Designing a nanobody against a Bacteroidales FHA domain

The target is an FHA domain-containing protein from Bacteroidales, of which this sequence may be a single domain: MKLLKIGSSSSSNIVLNSEFVSSHHAEILLLDSGEIILEDKNSTNGTFVGGKKITPNKEVTLNSAAF

The binder is a 124-residue nanobody, starting from this sequence: DVQLVESGGGLVQPGGSLRLSCAYSGSTSRDFDIDWYRQAPGKERELVAGIGIRADGSADSTNYADSVKGRFTISRDSAKNTVYLQMNSLKPEDTAVYYCNARLSLGVISFQYWGQGTQVTVSS

Predicted starting complex, target first:
């Protein structure tokens, strides 16, 4: 499995340079099964799936076609 | 850096006009949306107008709330990375803080950025 960090920090795996994106905004865990686990890390502006804001600090399982 | 900077708010009399600007910075090879929202005191934030920007260079798409159709126009100057909201025939009920919002998508996952807001006051 691989962990991908999403945020404004230059150390993120996916860097979104904006003052409105948290330095550690979200994480994606790519499982060996091909499933994707997304977690919002209590970001300021939130993370959205299918237009719906996900609950902070709660894992959301997505299939690989979602990405 | 990706940033949203709103400007152009102010005090105007009923029937007047203002143009709001939303400067976005940074670069992206992805489709994104720039939307204007507004929030009046004691009310929920509501969508006013949006513009969808296509990475492939195809024509922008636009949409409007029913309450502003025919009075407000959203447009973009791609050379300046700026989205405009031209507000004509302003009414006291248009008084609100106006926010610019950017949305970037990675498949079904999306990220939103909010500007700080600019005050529009329509009063005699």
């Amino acid at each position: 499995m691989k962990l991908l960090k999403i945020g404004s920090s230059s150390s993120s795996n996916i860097v979104l340079n904006s003052e409105f994106v948290s330095s550690h905004h979200a994480e994606i865990l790519l499982l060996d099964s091909g499933e994707i686990i997304l977690e919002d890390k209590n970001s300021t502006n939130g993370t959205f799936v299918g237009g719906k804001k996900i609950t902070p600090n709660k894992e959301v399982t997505l299939n690989s076609a979602a990405f | 850096d990706v940033q949203l900077v709103e400007s152009g708010g102010g005090l105007v009399q009923p029937g007047g006009s203002l143009r709001l600007s939303c400067a976005y910075s940074g670069s992206t090879s992805r489709d994104f949306d720039i939307d204007w929202y507004r929030q009046a005191p004691g009310k929920e934030r509501e969508l006013v107008a949006g513009i969808g920007i296509r990475a492939d260079g195809s024509a922008d798409s636009t949409n409007y709330a029913d309450s502003v159709k025919g009075r407000f126009t959203i447009s973009r100057d791609s050379a300046k990375n700026t989205v405009y909201l031209q507000m004509n025939s302003l009414k006291p009920e248009d008084t609100a803080v106006y926010y610019c919002n950017a949305r970037l998508s990675l498949g079904v996952i999306s990220f939103q950025y909010w500007g700080q807001g600019t005050q529009v006051t329509v009063s005699s």

Numbering runs sequentially along each chain and follows no antibody scheme. Every structure here is computed, and every verdict on binding is a prediction from a modelled interface, not a measurement.

The starting site is largely hydrophobic, and the binder reaches it with its CDR3 loop. There, Phe111 rests against the target's Ile6, Leu16 and His25, Ile109 against its Leu38, Leu62 and Phe67, and Leu106 against its Phe67. The binder's Val108 forms backbone hydrogen bonds with the target's Gly50 and Ala66, and Ser110 does so with its Phe48. Each trial changes the binder and is compared with the reference, the best design so far.

1. What is the expected affinity change when L106F, I109V, F111T and Y113A are made together in CDR3? A decrease, so the starting design remains the reference. Leu106, Ile109 and Phe111 supply much of its hydrophobic packing, while Tyr113 only grazes the target's Phe20 and Asn45. The variant cannot be placed reliably on the target. Shrinking three side chains plausibly costs packing, but no single change can be blamed.

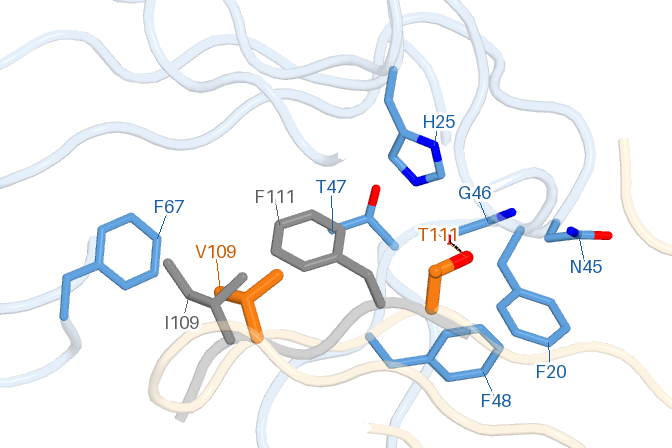
F111T and I109V near the target's His25, Phe48 and Phe67, with old side chains in gray, new ones in orange and target residues in blue. Dashes in these pictures mark polar contacts in a single prediction; the text follows the consensus of the predictions, so the two can differ.

2. Does making only I109V and F111V leave the modelled association less stable? Yes, it becomes less stable, and the pair is dropped. Again the binding position is uncertain. Valine is hydrophobic but smaller than either original residue, which suggests that at least one of these positions needs reach as well as oily character.

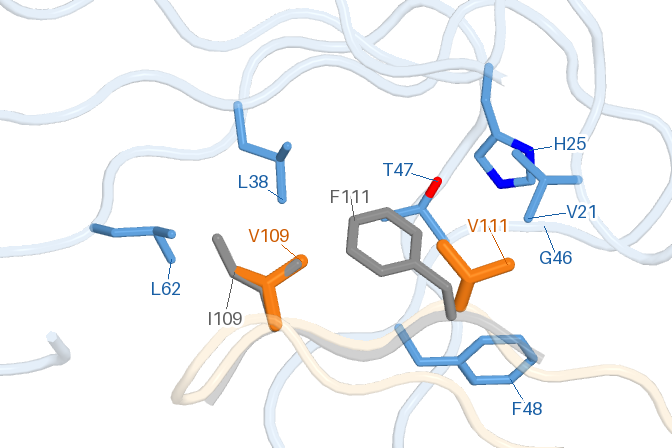
F111V and I109V near the target's His25, Leu38 and Leu62.

3. Is G107A, in CDR3, harmful or helpful to predicted binding? Harmful, apparently, so glycine stays. Gly107 only brushes the target's Ala66, yet the alanine variant has no dependable placement. So faint a contact does not explain the result. Glycine permits backbone angles that other residues resist, and the loop may need them to turn here.

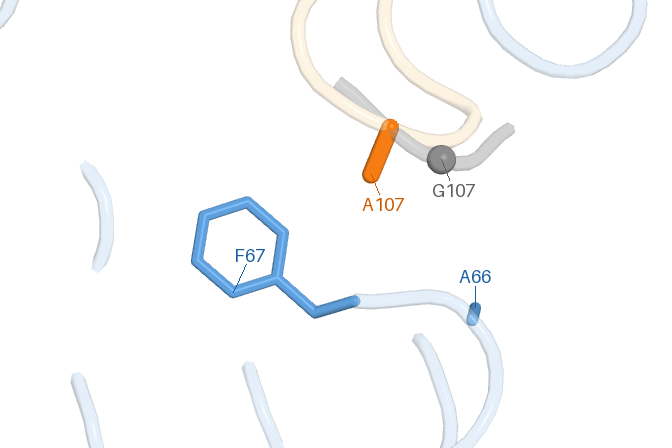
G107A beside the target's Ala66 and Phe67.

4. Will L106K, I109Y, F111Y and Y113E let the binder engage the target more strongly? No, less strongly in the prediction, and none is kept. The model finds no trustworthy arrangement for this complex. The set adds two charges and puts hydroxyl groups where Ile109 and Phe111 meet nonpolar target side chains. Burying polar groups without partners is costly, though their separate effects are unknown.

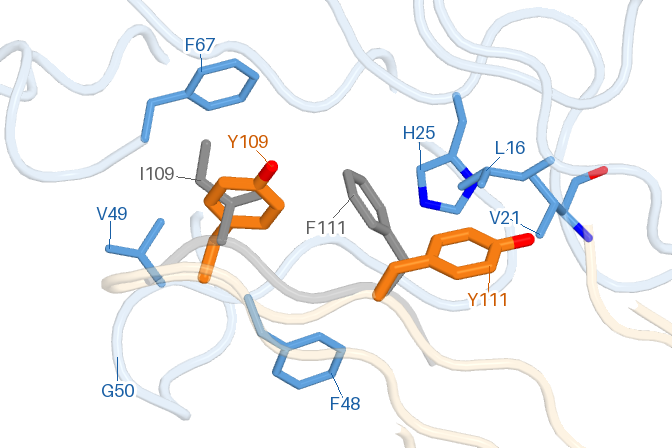
F111Y and I109Y laid onto the earlier design's pose, near the target's Leu16, His25 and Phe67.

5. What is the expected affinity change for S110I, in CDR3? An increase, making this the new reference. Ser110 meets the target's Phe48 through a backbone hydrogen bond. Ile110 keeps that bond and also lays its side chain against Phe48, a likely source of the gain. Elsewhere, the binder's Leu106 picks up the target's Ile14, while Val108 loses its bond to the target's Gly50.

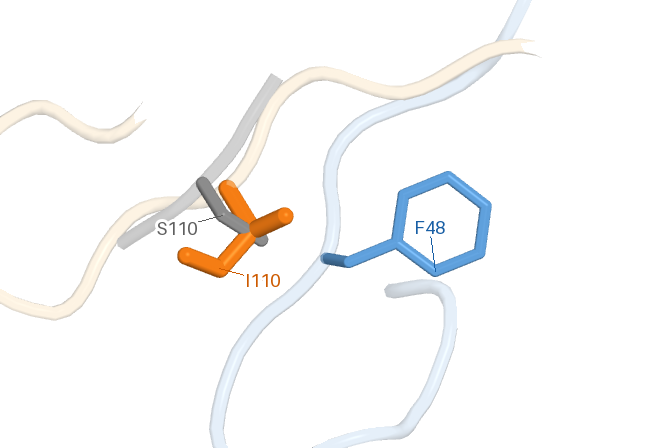
S110I beside the target's Phe48.

6. Do A102P and Y113Q, both in CDR3, make the modelled association less stable? No, it becomes more stable, and both are carried forward. Before and after, position 102 lies against the target's Phe20, and position 113 against its Phe20 and Asn45. The binder's Asp1 gains contact with the target's Thr44. With the changed residues keeping their partners, the contacts offer little explanation, and neither change can claim the credit alone.

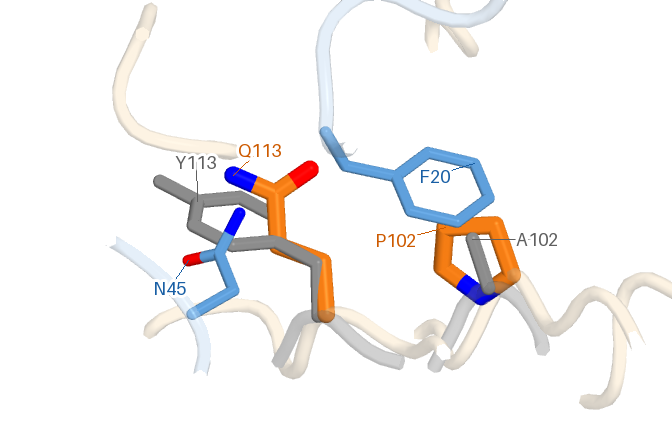
Y113Q and A102P near the target's Phe20 and Asn45.

7. Is combining G26P in CDR1 with L104I in CDR3 harmful or helpful to predicted binding? Helpful, apparently, and both enter the reference. Gly26 has no consistent target contact, and Pro26 just skims the target's Asn17. Ile104 sits on the target's Phe20 as leucine did, while Ile109 loses the target's Phe67. These contacts do not account for the gain. Proline may stiffen CDR1, but this trial cannot separate the two changes.

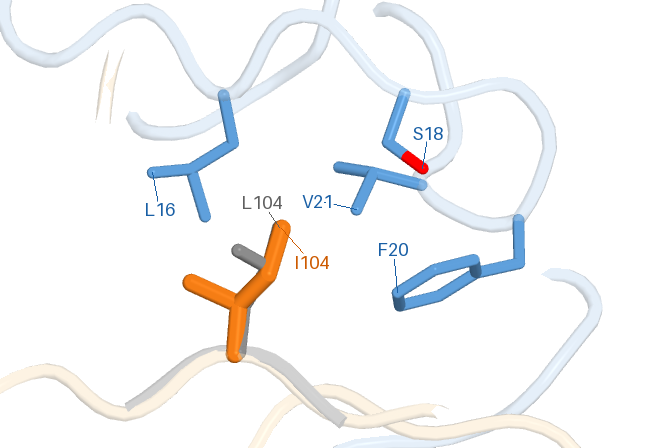
L104I near the target's Leu16, Phe20 and Val21.

8. Will F111I let the binder engage the target more strongly? No, much less strongly in the prediction, so Phe111 stays. Its ring nestles among the target's Ile6, Leu16 and His25, whereas the isoleucine variant has no reliable position on the target. Because this change is made alone, it shows that hydrophobicity is not enough here. The pocket probably needs the broad, flat ring.

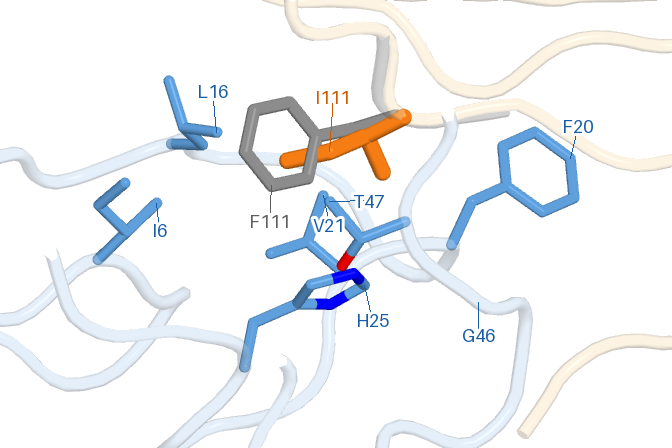
F111I near the target's Ile6, Leu16 and His25.

9. What is the expected affinity change for S27E in CDR1 together with I109T in CDR3? A large decrease, and the reference stands. Ser27 has only a glancing contact with the target's Asn17, but Ile109 is packed among its Ile28, Leu38 and Leu62. The variant's placement is uncertain. A smaller, polar threonine seems poorly suited to that cluster, although the new charge at 27 could also contribute.

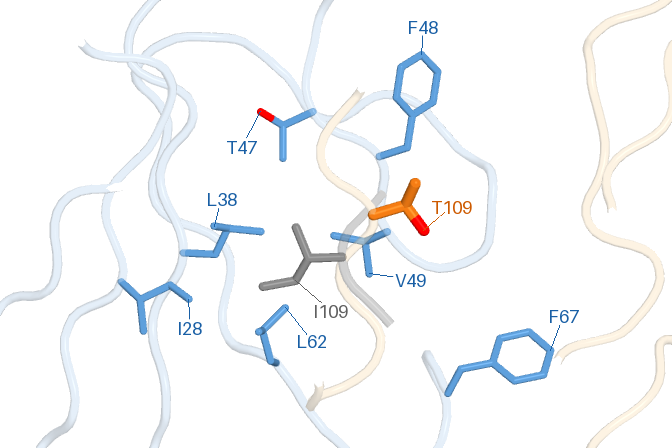
I109T near the target's Ile28, Leu38 and Leu62.

10. Does S27I make the modelled association less stable? No, it becomes more stable, and this variant is the new reference. Where serine grazes the target's Asn17, isoleucine packs against its Leu16. The binder's Ser25 also gains a hydrogen bond to the target's Ser18. A hydrophobic side chain seems to give CDR1 a foothold.

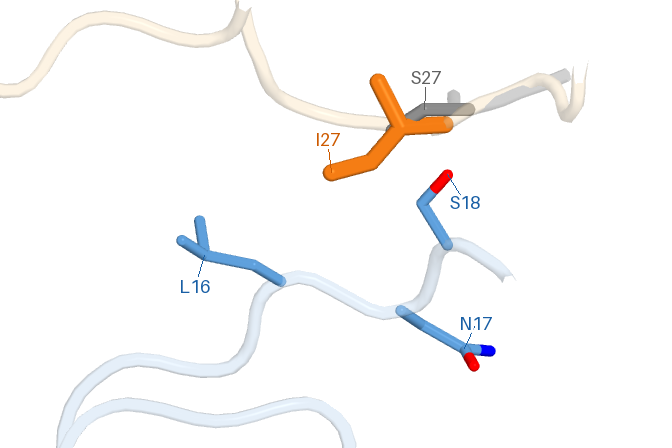
S27I near the target's Leu16, Asn17 and Ser18.

11. Are I27V, T28H and D33T in CDR1, with P102V in CDR3, harmful or helpful to predicted binding? Helpful, apparently, and all four are kept. Position 27 trades the target's Leu16 for its Ser18 and Phe20. Thr28 has no lasting contact, but His28 leans on the target's Asn17 and forms a backbone hydrogen bond with it. Position 33 still makes no regular contact, and 102 remains on the target's Phe20. The binder's Pro26 and Arg30 gain hydrogen bonds to the target's Ser18 and Val15 respectively, and Leu106 reaches its Leu16. Meanwhile, Ser25 lets go of the target's Ser18 and Glu19. CDR1 appears to settle more snugly along this stretch, though the credit belongs to the set.

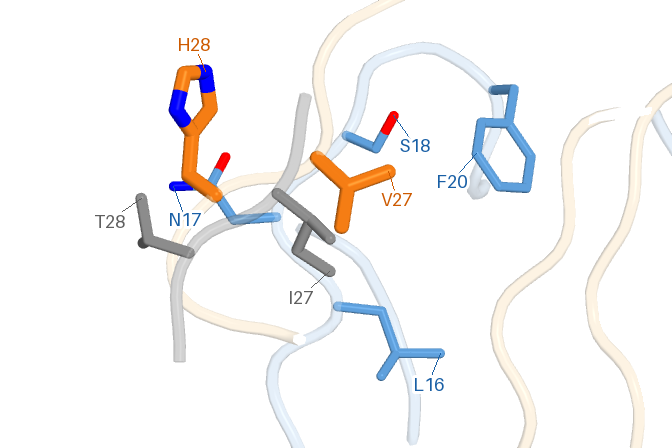
I27V and T28H near the target's Asn17, Ser18 and Phe20.

12. Will I104L let the binder engage the target more strongly? No, about as strongly in the prediction, so the reference keeps isoleucine. Both residues cover the target's Leu16 and Phe20. They are the same size and differ in branching, to which this spot seems indifferent.

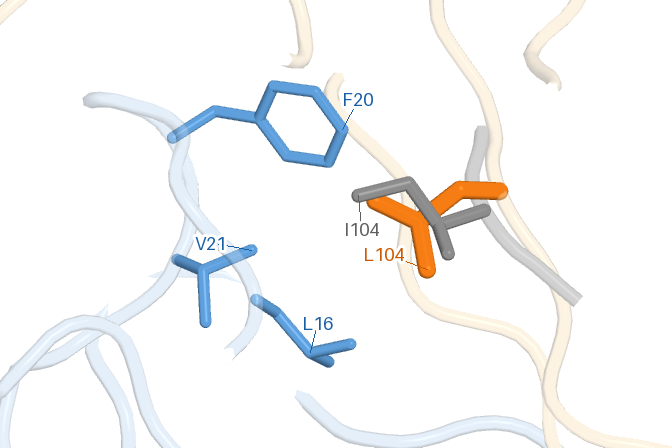
I104L near the target's Leu16, Phe20 and Val21.

13. What is the expected affinity change for P26G? A decrease, so proline stays. Both residues make a backbone hydrogen bond to the target's Ser18, leaving the loss unexplained by contacts. Proline probably helps hold CDR1 in shape. Taken with trial 12, this suggests that G26P drove the gain in trial 7, although the surrounding sequence has since changed.

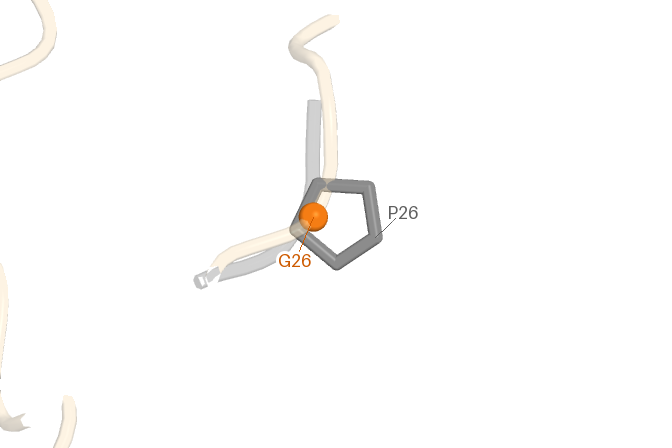
P26G, with no target residue close enough to be drawn.

14. Do V102A, R103K, V108I and I109L, all in CDR3, make the modelled association less stable? Yes, it becomes less stable, and the set is discarded. Position 102 still rests on the target's Phe20, and 103 still only brushes it. Ile108 adds the target's Val49 and Leu62 to its packing on Ala66, but lacks valine's backbone bond to Ala66. Leu109 retains the target's Leu38 and loses its Ile28 and Leu62. The binder's Leu106 swaps the target's Ile6 and Leu16 for Ile14, and Pro26 loses its bond to the target's Ser18. Individually conservative changes seem, together, to unseat the loop.

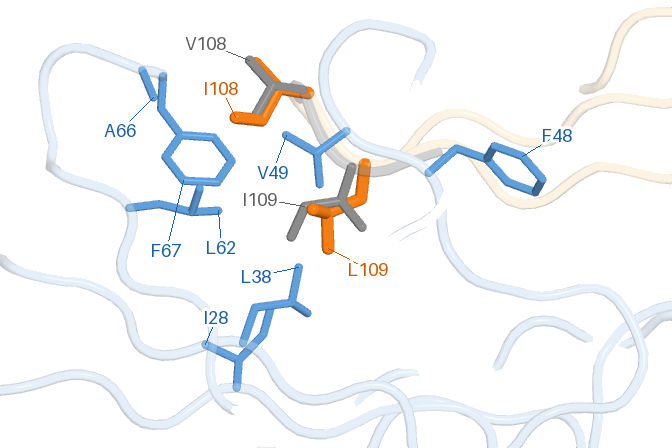
I109L and V108I near the target's Leu38, Val49, Leu62 and Ala66.

15. Is V27S harmful or helpful to predicted binding? Harmful, apparently, so valine is retained. Val27 packs against the target's Ser18 and Phe20, whereas serine only skirts its Asn17 and Ser18. The binder's Pro26 and His28 lose their hold on the target's Ser18 and Asn17 respectively. New contacts from Ser25 to the target's Glu19 and from Ser29 to its Asn17 evidently do not compensate. As in trial 10, a branched hydrophobic residue seems to anchor CDR1 better than serine.

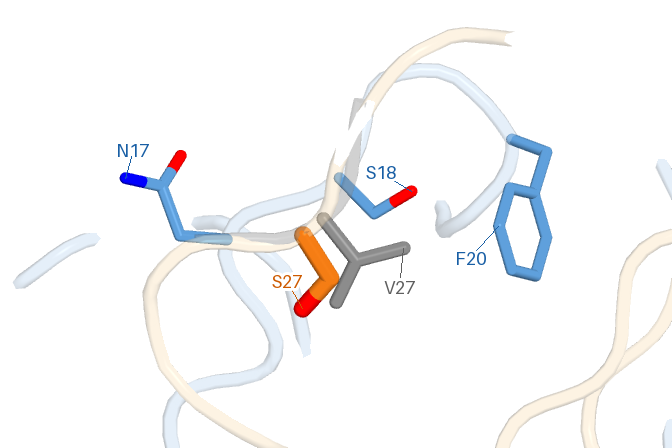
V27S near the target's Asn17, Ser18 and Phe20.

16. Will I109V with F111Y let the binder engage the target more strongly? No, far less strongly in the prediction, and neither is adopted. In the reference, Ile109 fills the target's Ile28, Leu38 and Leu62 cluster, and Phe111 contacts its Ile6, Leu16, His25 and Thr47. The variant cannot be positioned with confidence. Valine may leave a gap and tyrosine's hydroxyl may crowd the pocket, but either could be responsible.

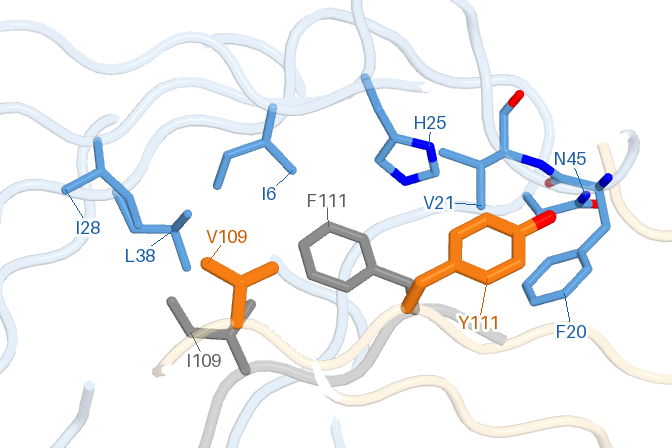
I109V and F111Y laid onto the earlier design's pose, near the target's Ile6, His25, Ile28 and Leu38.

17. What is the expected affinity change for F111E? A large decrease, leaving the reference unchanged. Phe111 packs against the target's Ile6, Leu16, His25 and Thr47, while the glutamate variant yields no dependable complex. The change removes the ring and offers a charge to a largely nonpolar pocket, and both are probably costly.

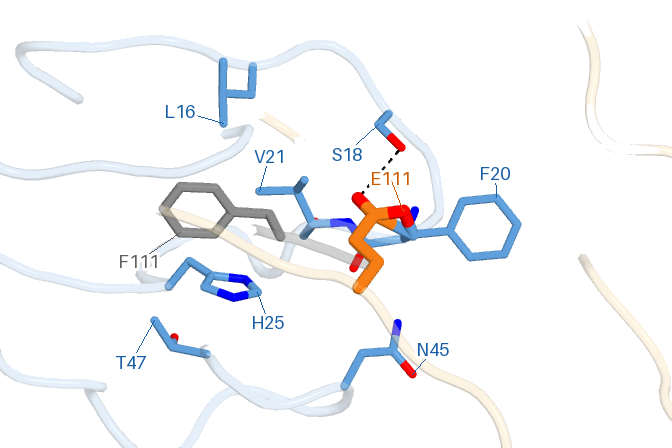
F111E near the target's Leu16, His25 and Thr47.

The best design overall is the one from trial 11. It has a confidently modelled interface and is predicted to bind far better than the start, from which it differs by G26P, S27V, T28H, D33T, A102V, L104I, S110I and Y113Q.

Its sequence is: DVQLVESGGGLVQPGGSLRLSCAYSPVHSRDFTIDWYRQAPGKERELVAGIGIRADGSADSTNYADSVKGRFTISRDSAKNTVYLQMNSLKPEDTAVYYCNVRISLGVIIFQQWGQGTQVTVSS

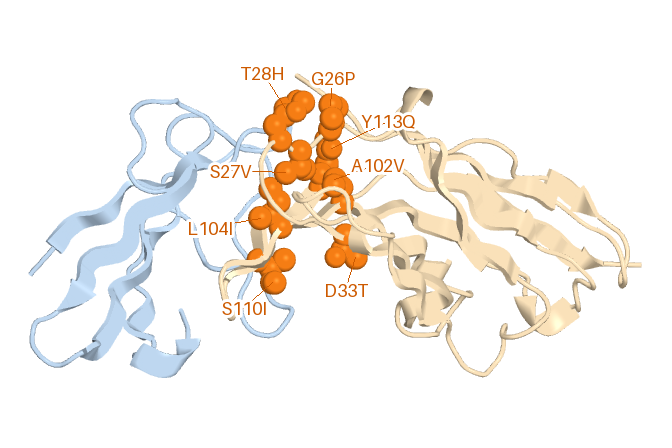
The whole final complex, with the target in pale blue, the binder in pale orange and side chains that differ from the start as orange spheres.

For this target, the predictions favor a hydrophobic CDR3 of closely matched shape. That means phenylalanine at binder position 111 for the pocket around the target's Ile6, Leu16 and His25, and isoleucine at 110 against its Phe48. Isoleucine at 109 suits the target's Ile28, Leu38 and Leu62, though it was only ever replaced alongside other changes. Position 104 accepts isoleucine or leucine over the target's Leu16 and Phe20. In CDR1, the predictions favor proline at 26 and a branched hydrophobic residue at 27, with hydrogen bonds running along the target's Val15 to Ser18. They argue against giving up the ring at 111, replacing Gly107, putting polar residues into the hydrophobic anchors, or disturbing the backbone bonds from Val108 and Ile110 to the target's Ala66 and Phe48.